Designing a nanobody against a bacterial FHA domain-containing protein

Target sequence: MEIIAYVRSVNGVEIEVAAERWAHVVEAHDYMSGNLDMVLETVAEPDFVARGRRGELLAVRLFEKTNISRKHCVVVYREEEKRGFVITAFMTSRADKIRRRGIVWERKN

Starting nanobody (both chains are numbered sequentially): QVQLQESGGGLVQAGGSLRLSCAVSGITVSSAIMYWYRQAPGKQRELVAIIMGKNTKYYADSAKGRFTISRDNTKNTVYLQMDNLKPEDTAVYYCNAQSKRKNYWGQGTQVTVSS

The predicted pose of the binder on its target:
């Protein structure tokens, strides 16, 4: 398993991006090609983090300009004790639906 | 300053082969995530293949078993070997690189596969 990037989450956990997971992201969401740095920024400095149904976390951050339009980036990741990993990532215009899953972290003004 | 230049496209009969090249300047291909995409008329652009890290490769289902991505670090060039070409492979093929939070595209090379 080759790791192509690392980023520290809002909980201080080191989150890995495996090469195979990145290929999955780009295959499922072709507009994510070339946007690995957007994924890293979203995990490090989200607007908020929501809870998933099976213990995963969803980091969400607004980007005023992307390769398609003004979008939120959503990164689905898991934290295990001392490290975690990215599961998938995508862009959405429906961050409100993710917010309703229950917020576990939110940026202070 | 960063440039990606595709070449090697052309007209080929079904069953034939082509090798596309993506010559890169301004960044090092071994340090980037390198992609091949294609876009046929009236269709959305689709991923074909990725090469990243030491030699990690990924292929879309449409390319598996027929296409091979590779790179030559001494020439700073990425290749797409396309074998057993089919008319549905007809498209403009694009090279794309991600390096240091930036995203670079080539201008594309046309591949046309006749029946």
């Amino acid at each position: 398993m080759e790791i192509i990037a690392y980023v520290r989450s809002v909980n201080g956990v080191e989150i890995e991006v495996a090469a195979e997971r990145w290929a999955h992201v780009v295959e499922a969401h072709d507009y994510m090609s070339g946007n690995l740095d957007m994924v890293l920024e979203t995990v490090a400095e989200p607007d908020f983090v929501a809870r998933g149904r099976r213990g995963e976390l969803l980091a969400v951050r607004l980007f005023e300009k992307t390769n398609i339009s003004r979008k939120h980036c959503v990164v689905v990741y898991r934290e295990e004790e001392k490290r975690g990993f990215v599961i998938t990532a995508f862009m959405t215009s429906r961050a409100d639906k993710i917010r309703r899953r229950g917020i576990v972290w939110e940026r202070k003004n | 300053q960063v440039q990606l230049q595709e070449s090697g496209g052309g007209l080929v009969q079904a069953g034939g082969s082509l090798r596309l090249s993506c010559a890169v300047s301004g960044i090092t291909v071994s340090s980037a995530i390198m992609y091949w995409y294609r876009q046929a008329p009236g269709k959305q652009r689709e991923l074909v293949a990725i090469i990243m890290g030491k030699n990690t490769k990924y292929y879309a289902d449409s390319a598996k078993g027929r296409f091979t991505i590779s790179r030559d670090n001494t020439k700073n060039t990425v290749y797409l070997q396309m074998d057993n070409l089919k008319p549905e492979d007809t498209a403009v093929y694009y090279c794309n690189a991600q390096s240091k939070r930036k995203n670079y595209w080539g201008q594309g090379t046309q591949v046309t596969v006749s029946s």

All structures and outcomes here are computed predictions, not experimental measurements.

1. Is I50T/Q98G predicted to hold the target more firmly than the starting design? Yes, much more firmly, and it becomes the parent, the design that later edits build on. Ile50 in CDR2 rests on target Ala23 and Gln98 in CDR3 on target Gly34, while their smaller replacements only graze the surface. Less bulk may let the binder settle differently: its Tyr35 gains a hydrogen bond to the backbone of target Ser33, and its Arg45 a salt bridge to target Asp30.

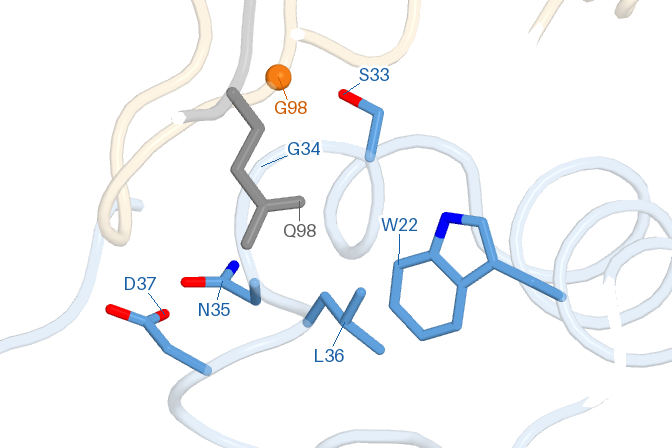
Q98G near target Ser33 and Gly34, with the old side chain gray, the new one orange and target residues blue. These views use one predicted model apiece and draw its polar contacts as dashes; the description keeps to bonds found in a majority of the models.

2. Would you expect I33V/S99G to be beneficial, detrimental or neutral? Strongly detrimental in the prediction, so the parent stays. Ile33 in CDR1 packs against target Trp22, and Ser99 in CDR3 brushes target Gly34. A shorter side chain and a looser loop might both cost something, but the variant has no reliable pose to check.

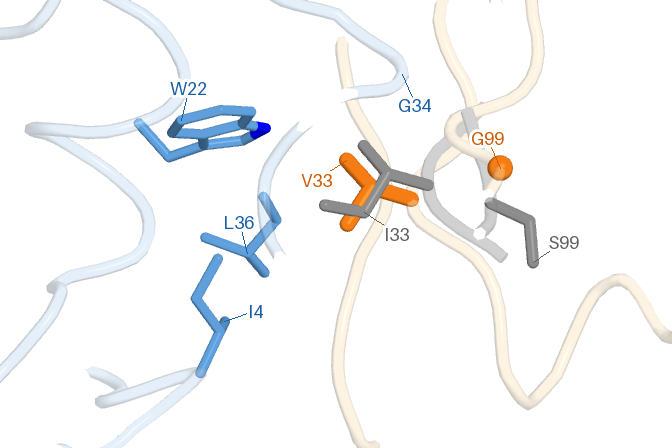
I33V/S99G near target Trp22 and Gly34.

3. Would G98L/K102R be worth keeping? No, predicted binding falls sharply, and the binder cannot be placed with confidence. In the parent, both CDR3 residues lightly touch target Gly34. Leucine may crowd the space that glycine leaves, though its effect cannot be separated from the arginine's.

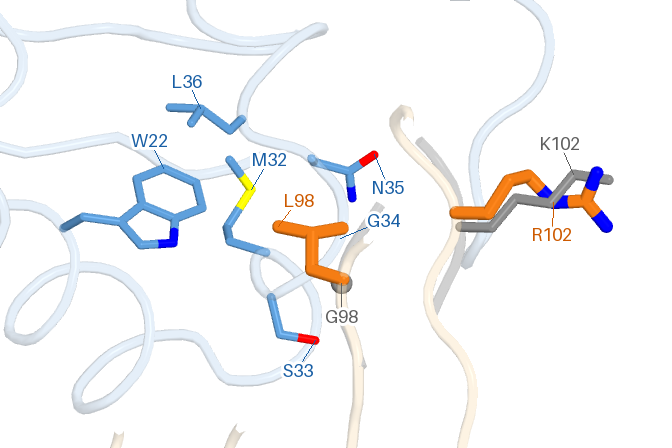
G98L/K102R near target Ser33 and Gly34, laid onto the parent's pose.

4. True or false: M52R/R101K changes predicted binding very little. False; it deteriorates greatly, with no trustworthy pose. Met52 in CDR2 lies against target Ile4, Ala19, Trp22 and Ala23, a nonpolar patch likely to resist a charge. Arg101 in CDR3 forms a salt bridge with target Glu41 and packs on target Phe63, and lysine keeps its charge but not its reach.

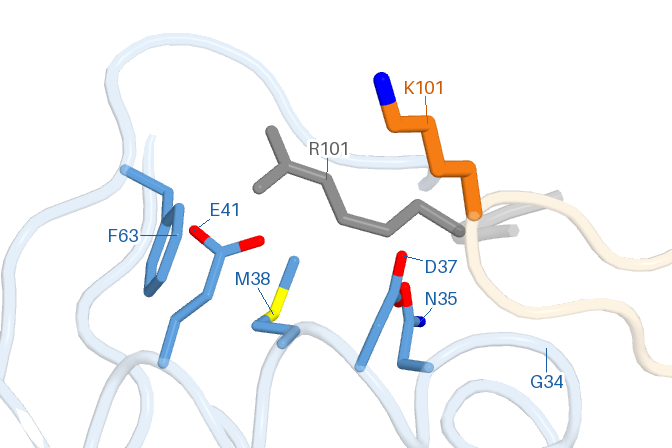
R101K near target Glu41 and Phe63, laid onto the parent's pose.

5. Does K54Y/K100D/N103Y improve predicted binding? No, it makes it far worse and leaves the pose uncertain. In the parent, the backbone of Lys54 hydrogen-bonds to target Glu2, Lys100 skims target Asp37, and Asn103 hydrogen-bonds to target Ser33 and Asn67. Repulsion between two aspartates or the bulk of the tyrosines could be responsible.

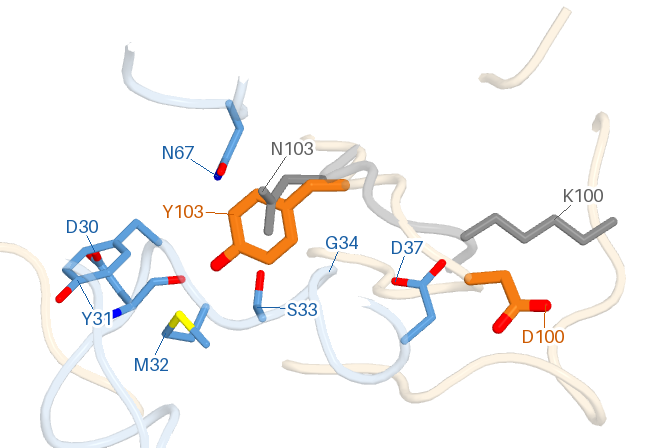
N103Y and K100D near target Ser33, Asp37 and Asn67, laid onto the parent's pose.

6. Does M52V/K54R/T56I leave the target bound more firmly in the model? No, less firmly. Of the nonpolar patch under Met52, Val52 reaches only target Ile4. Arg54 makes no lasting contact, and Ile56 packs on target Glu2 and Ile4 without threonine's hydroxyl. Both CDR2 hydrogen bonds to target Glu2 disappear, which may contribute.

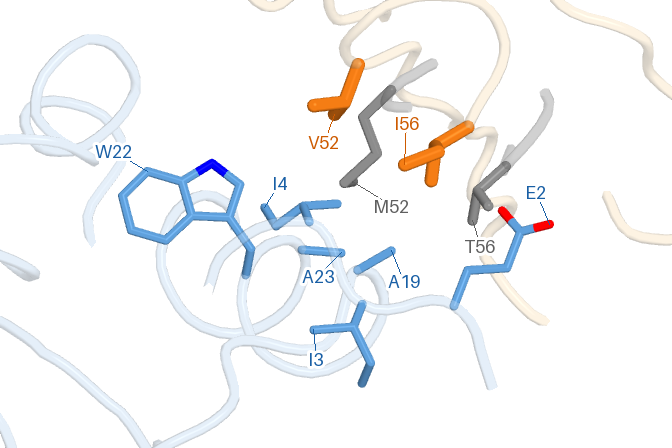
M52V and T56I near target Glu2, Ile4 and Ala19.

7. Is I33L likely to help, hurt or do neither? Neither, by the prediction, and the parent keeps isoleucine. Leu33 preserves the packing on target Trp22 and adds target Leu36. This hydrophobic spot seems to accept either shape, and the extra contact brings no evident gain.

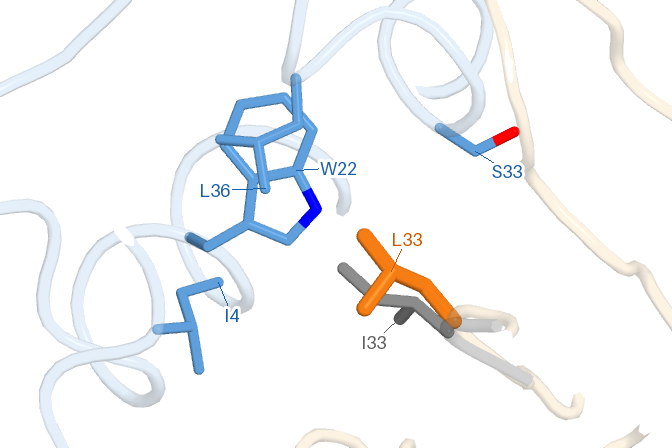
I33L near target Trp22 and Leu36.

8. If T56S/K100R were adopted, would it earn its place? Yes, predicted binding improves, and this is the new parent. Ser56 keeps threonine's hydrogen bond to target Glu2 but leaves target Ala19. Arg100, like lysine, only brushes target Gly34 and Asp37, and binder Asn103 loses its bond to target Asn67. These contacts do not explain the gain.

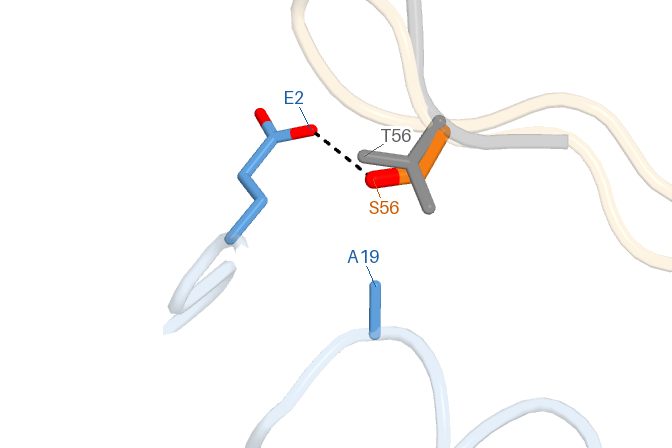
T56S near target Glu2 and Ala19.

9. True or false: T50M makes little difference to modelled binding. False; binding improves, and methionine is carried forward. Thr50 hardly reaches target Ala23, whereas Met50 packs on target Ala19 and Trp22, taking over from binder Met52. Its long, flexible, nonpolar chain seems to suit this helix face. Framework Tyr37 also gains a hydrogen bond to the backbone of target Val26.

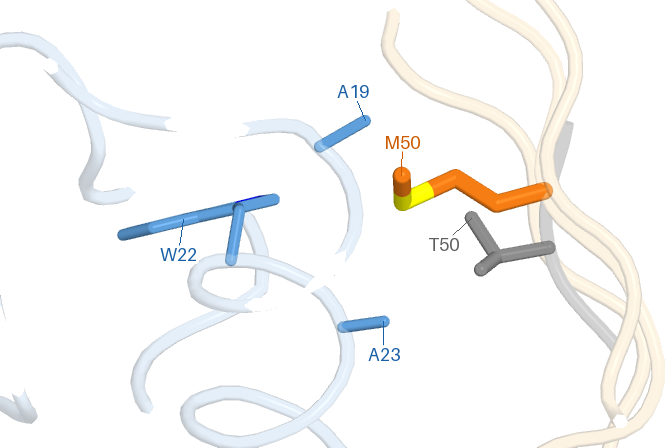
T50M near target Ala19, Trp22 and Ala23.

10. Does Y35S/N96L/R100Y strengthen the predicted interaction? No, it weakens it greatly. Tyr35 in CDR1 hydrogen-bonds to target Trp22 and the Ser33 backbone while packing on Val26 and Ser33; serine keeps none of this. Leu96 cannot make asparagine's hydrogen bond to target Ser33, and position 100 stays peripheral. Losing the polar anchors is the likely cost.

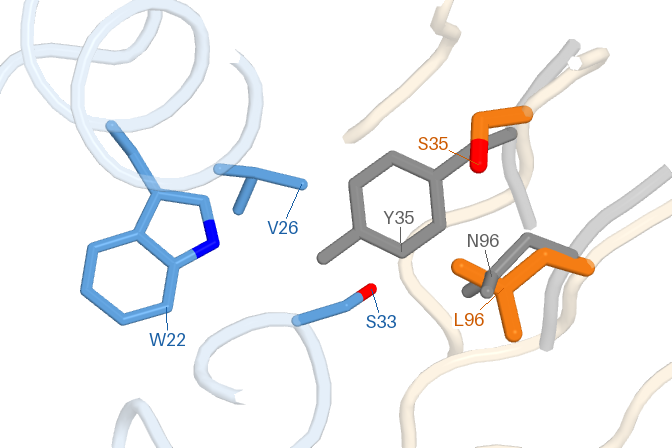
Y35S and N96L near target Trp22, Val26 and Ser33.

11. What about Y58H: is the target predicted to be held more tightly? No, less tightly. Tyr58 in CDR2 lies across target Glu20 and Ala23. Histidine keeps Ala23 and hydrogen-bonds to target Glu27, but gives up Glu20, and binder Arg45 loses its salt bridge to target Asp30. The new bond apparently does not repay those losses.

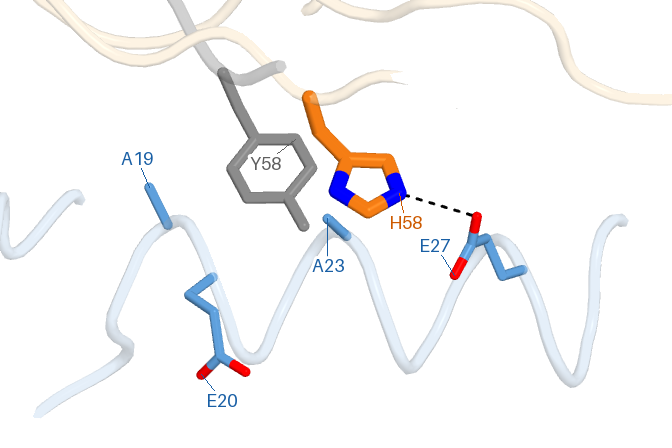
Y58H near target Glu20, Ala23 and Glu27.

12. How would you class M52I/S56T/K102S: beneficial, detrimental or neutral? Beneficial in the model, and it becomes the parent. Ile52 packs on target Ile4, as methionine does by now. Thr56 rests on target Glu2 without serine's hydrogen bond, and Ser102 is as peripheral as lysine. Binder Ile33 gains contact with target Leu36, but no single replacement can take the credit.

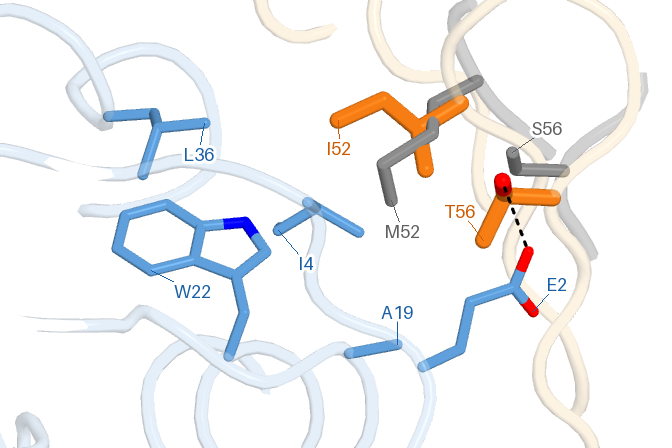
S56T and M52I near target Glu2, Ile4 and Leu36.

13. Is Y35W a replacement to keep? No, predicted binding declines steeply, and no dependable pose emerges. Tryptophan is still aromatic, but it is larger and lacks the hydroxyl. The site between target Trp22, Val26 and Ser33 probably needs both tyrosine's size and its hydrogen bonding.

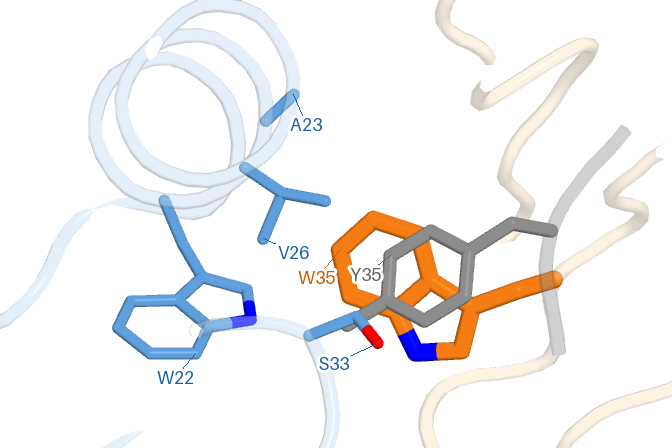
Y35W near target Trp22, Val26 and Ser33.

14. True or false: M50F/I52F/Y58Q leaves computed binding nearly unchanged. False; it deteriorates. Phe50 adds target Ala23 to methionine's contacts, Phe52 stays on target Ile4, and Gln58 keeps target Glu20 while trading Ala23 for Ala19. The rigid rings may fit less well, or Tyr58 may be missed, as in step 11.

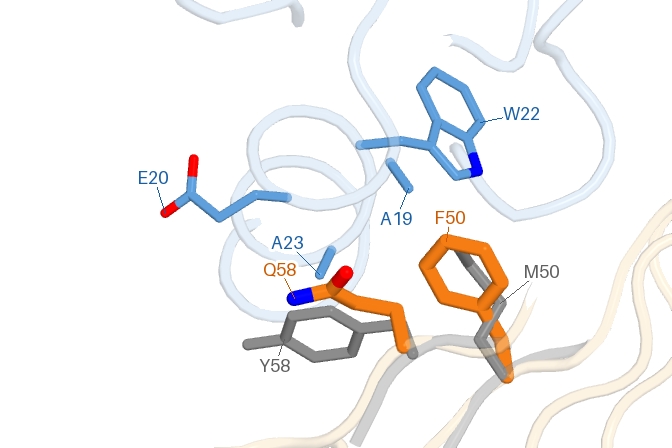
M50F and Y58Q near target Ala19, Glu20, Trp22 and Ala23.

15. Does S99T improve predicted binding? No, it is roughly neutral, and serine stays. Both residues merely graze target Gly34, so the added methyl group seems to have little to gain or disturb.

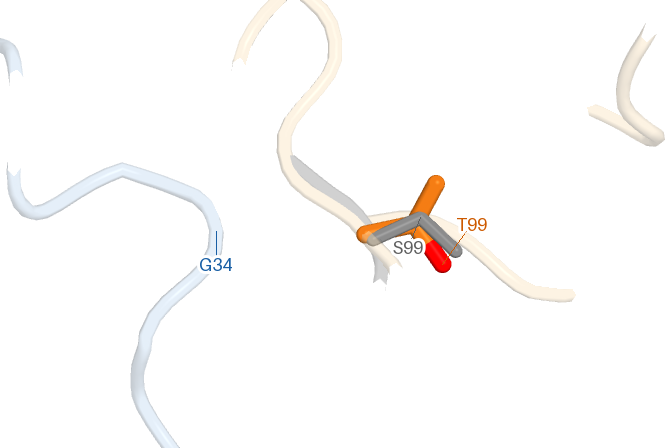
S99T near target Gly34.

16. Would you expect a firmer grip from Y35T/G98Q/N103R? The prediction is a much weaker one, with a shifted pose. Gln98 now packs on target Leu36. Arg103 replaces asparagine's light contacts with hydrogen bonds to target Gly34 and Asn35 and a salt bridge to Asp37. Thr35, however, loses all of tyrosine's contacts, and the gains in CDR3 apparently cannot compensate.

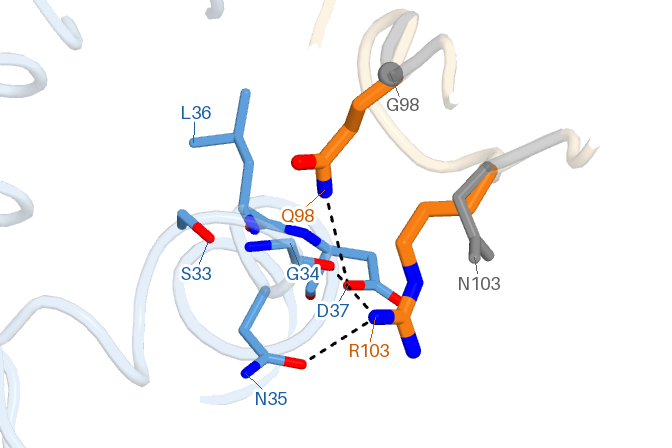
N103R and G98Q near target Gly34, Asn35, Leu36 and Asp37, with the parent laid onto the new pose.

17. Which word fits N103F: helpful, harmful or neutral? Harmful to predicted binding. Asn103 lightly touches target Asp30, Tyr31, Ser33, Gly34 and Asn67, whereas phenylalanine packs on Tyr31 and Asn67. This largely polar rim may prefer a small polar neighbor to a hydrophobic ring.

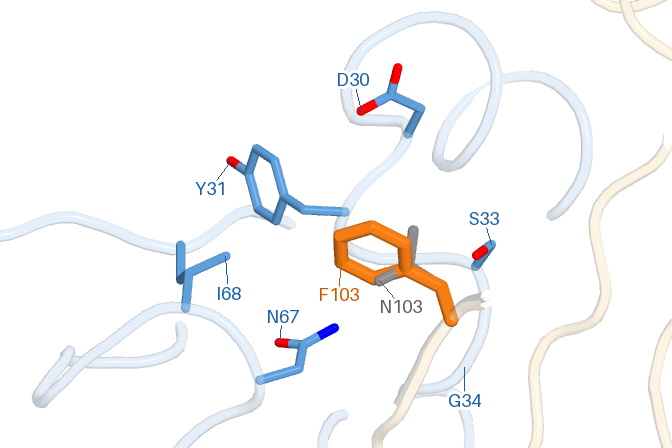
N103F near target Tyr31 and Asn67.

18. Would adopting Y35L/R101N pay off? No, predicted binding declines, and the parent stands. Leu35 keeps the packing on target Val26 but none of tyrosine's hydrogen bonds. Asn101 retains the backbone hydrogen bond to target Gly34, yet loses arginine's packing on target Met38 and its salt bridge to Glu41. Either loss could matter.

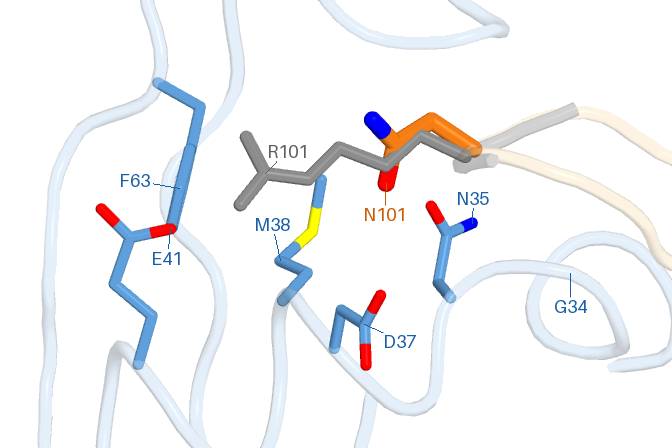
R101N near target Gly34, Met38 and Glu41.

The best design is the parent from step 12, which carries I50M/M52I/Q98G/K100R/K102S relative to the start. It has a confidently modelled interface and is predicted to bind far better than the starting nanobody.

Final sequence: QVQLQESGGGLVQAGGSLRLSCAVSGITVSSAIMYWYRQAPGKQRELVAMIIGKNTKYYADSAKGRFTISRDNTKNTVYLQMDNLKPEDTAVYYCNAGSRRSNYWGQGTQVTVSS

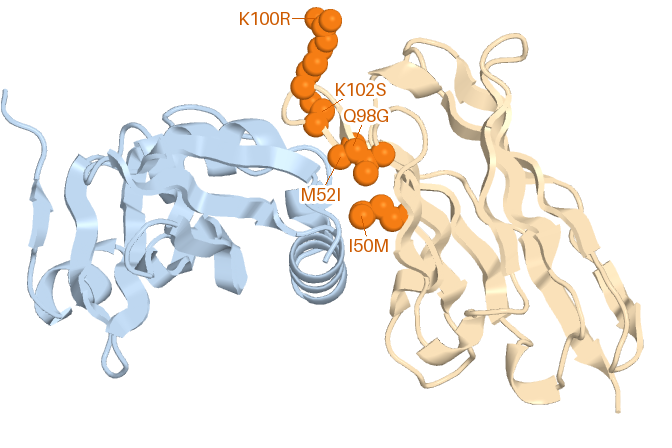
The whole final complex, with the target pale blue, the binder pale orange and side chains that differ from the start as orange spheres.

The predictions favor a binder anchored by Tyr35, whose ring and hydroxyl engage target Trp22, Val26 and Ser33. Every variant lacking it fares worse, although only tryptophan is tried alone. CDR2 does best with flexible, nonpolar Met50 on target Ala19 and Trp22, aliphatic Ile52 on target Ile4, and Tyr58 across target Glu20 and Ala23. Position 33 accepts isoleucine or leucine, and position 56 serine or threonine.

In CDR3, the favored designs keep Asn96 bonded to target Ser33, a long, positive Arg101 reaching target Glu41, and glycine at 98, though none of these is tested alone. The framework contributes too, with Tyr37 and Leu47 against target Val26 and Glu27 respectively, and Arg45 paired with target Asp30. The predictions argue against replacing Tyr35 or Tyr58 and against a bulky ring at 103. More tentatively, they disfavor charge at 52, bulk at 98 and a shorter side chain at 101.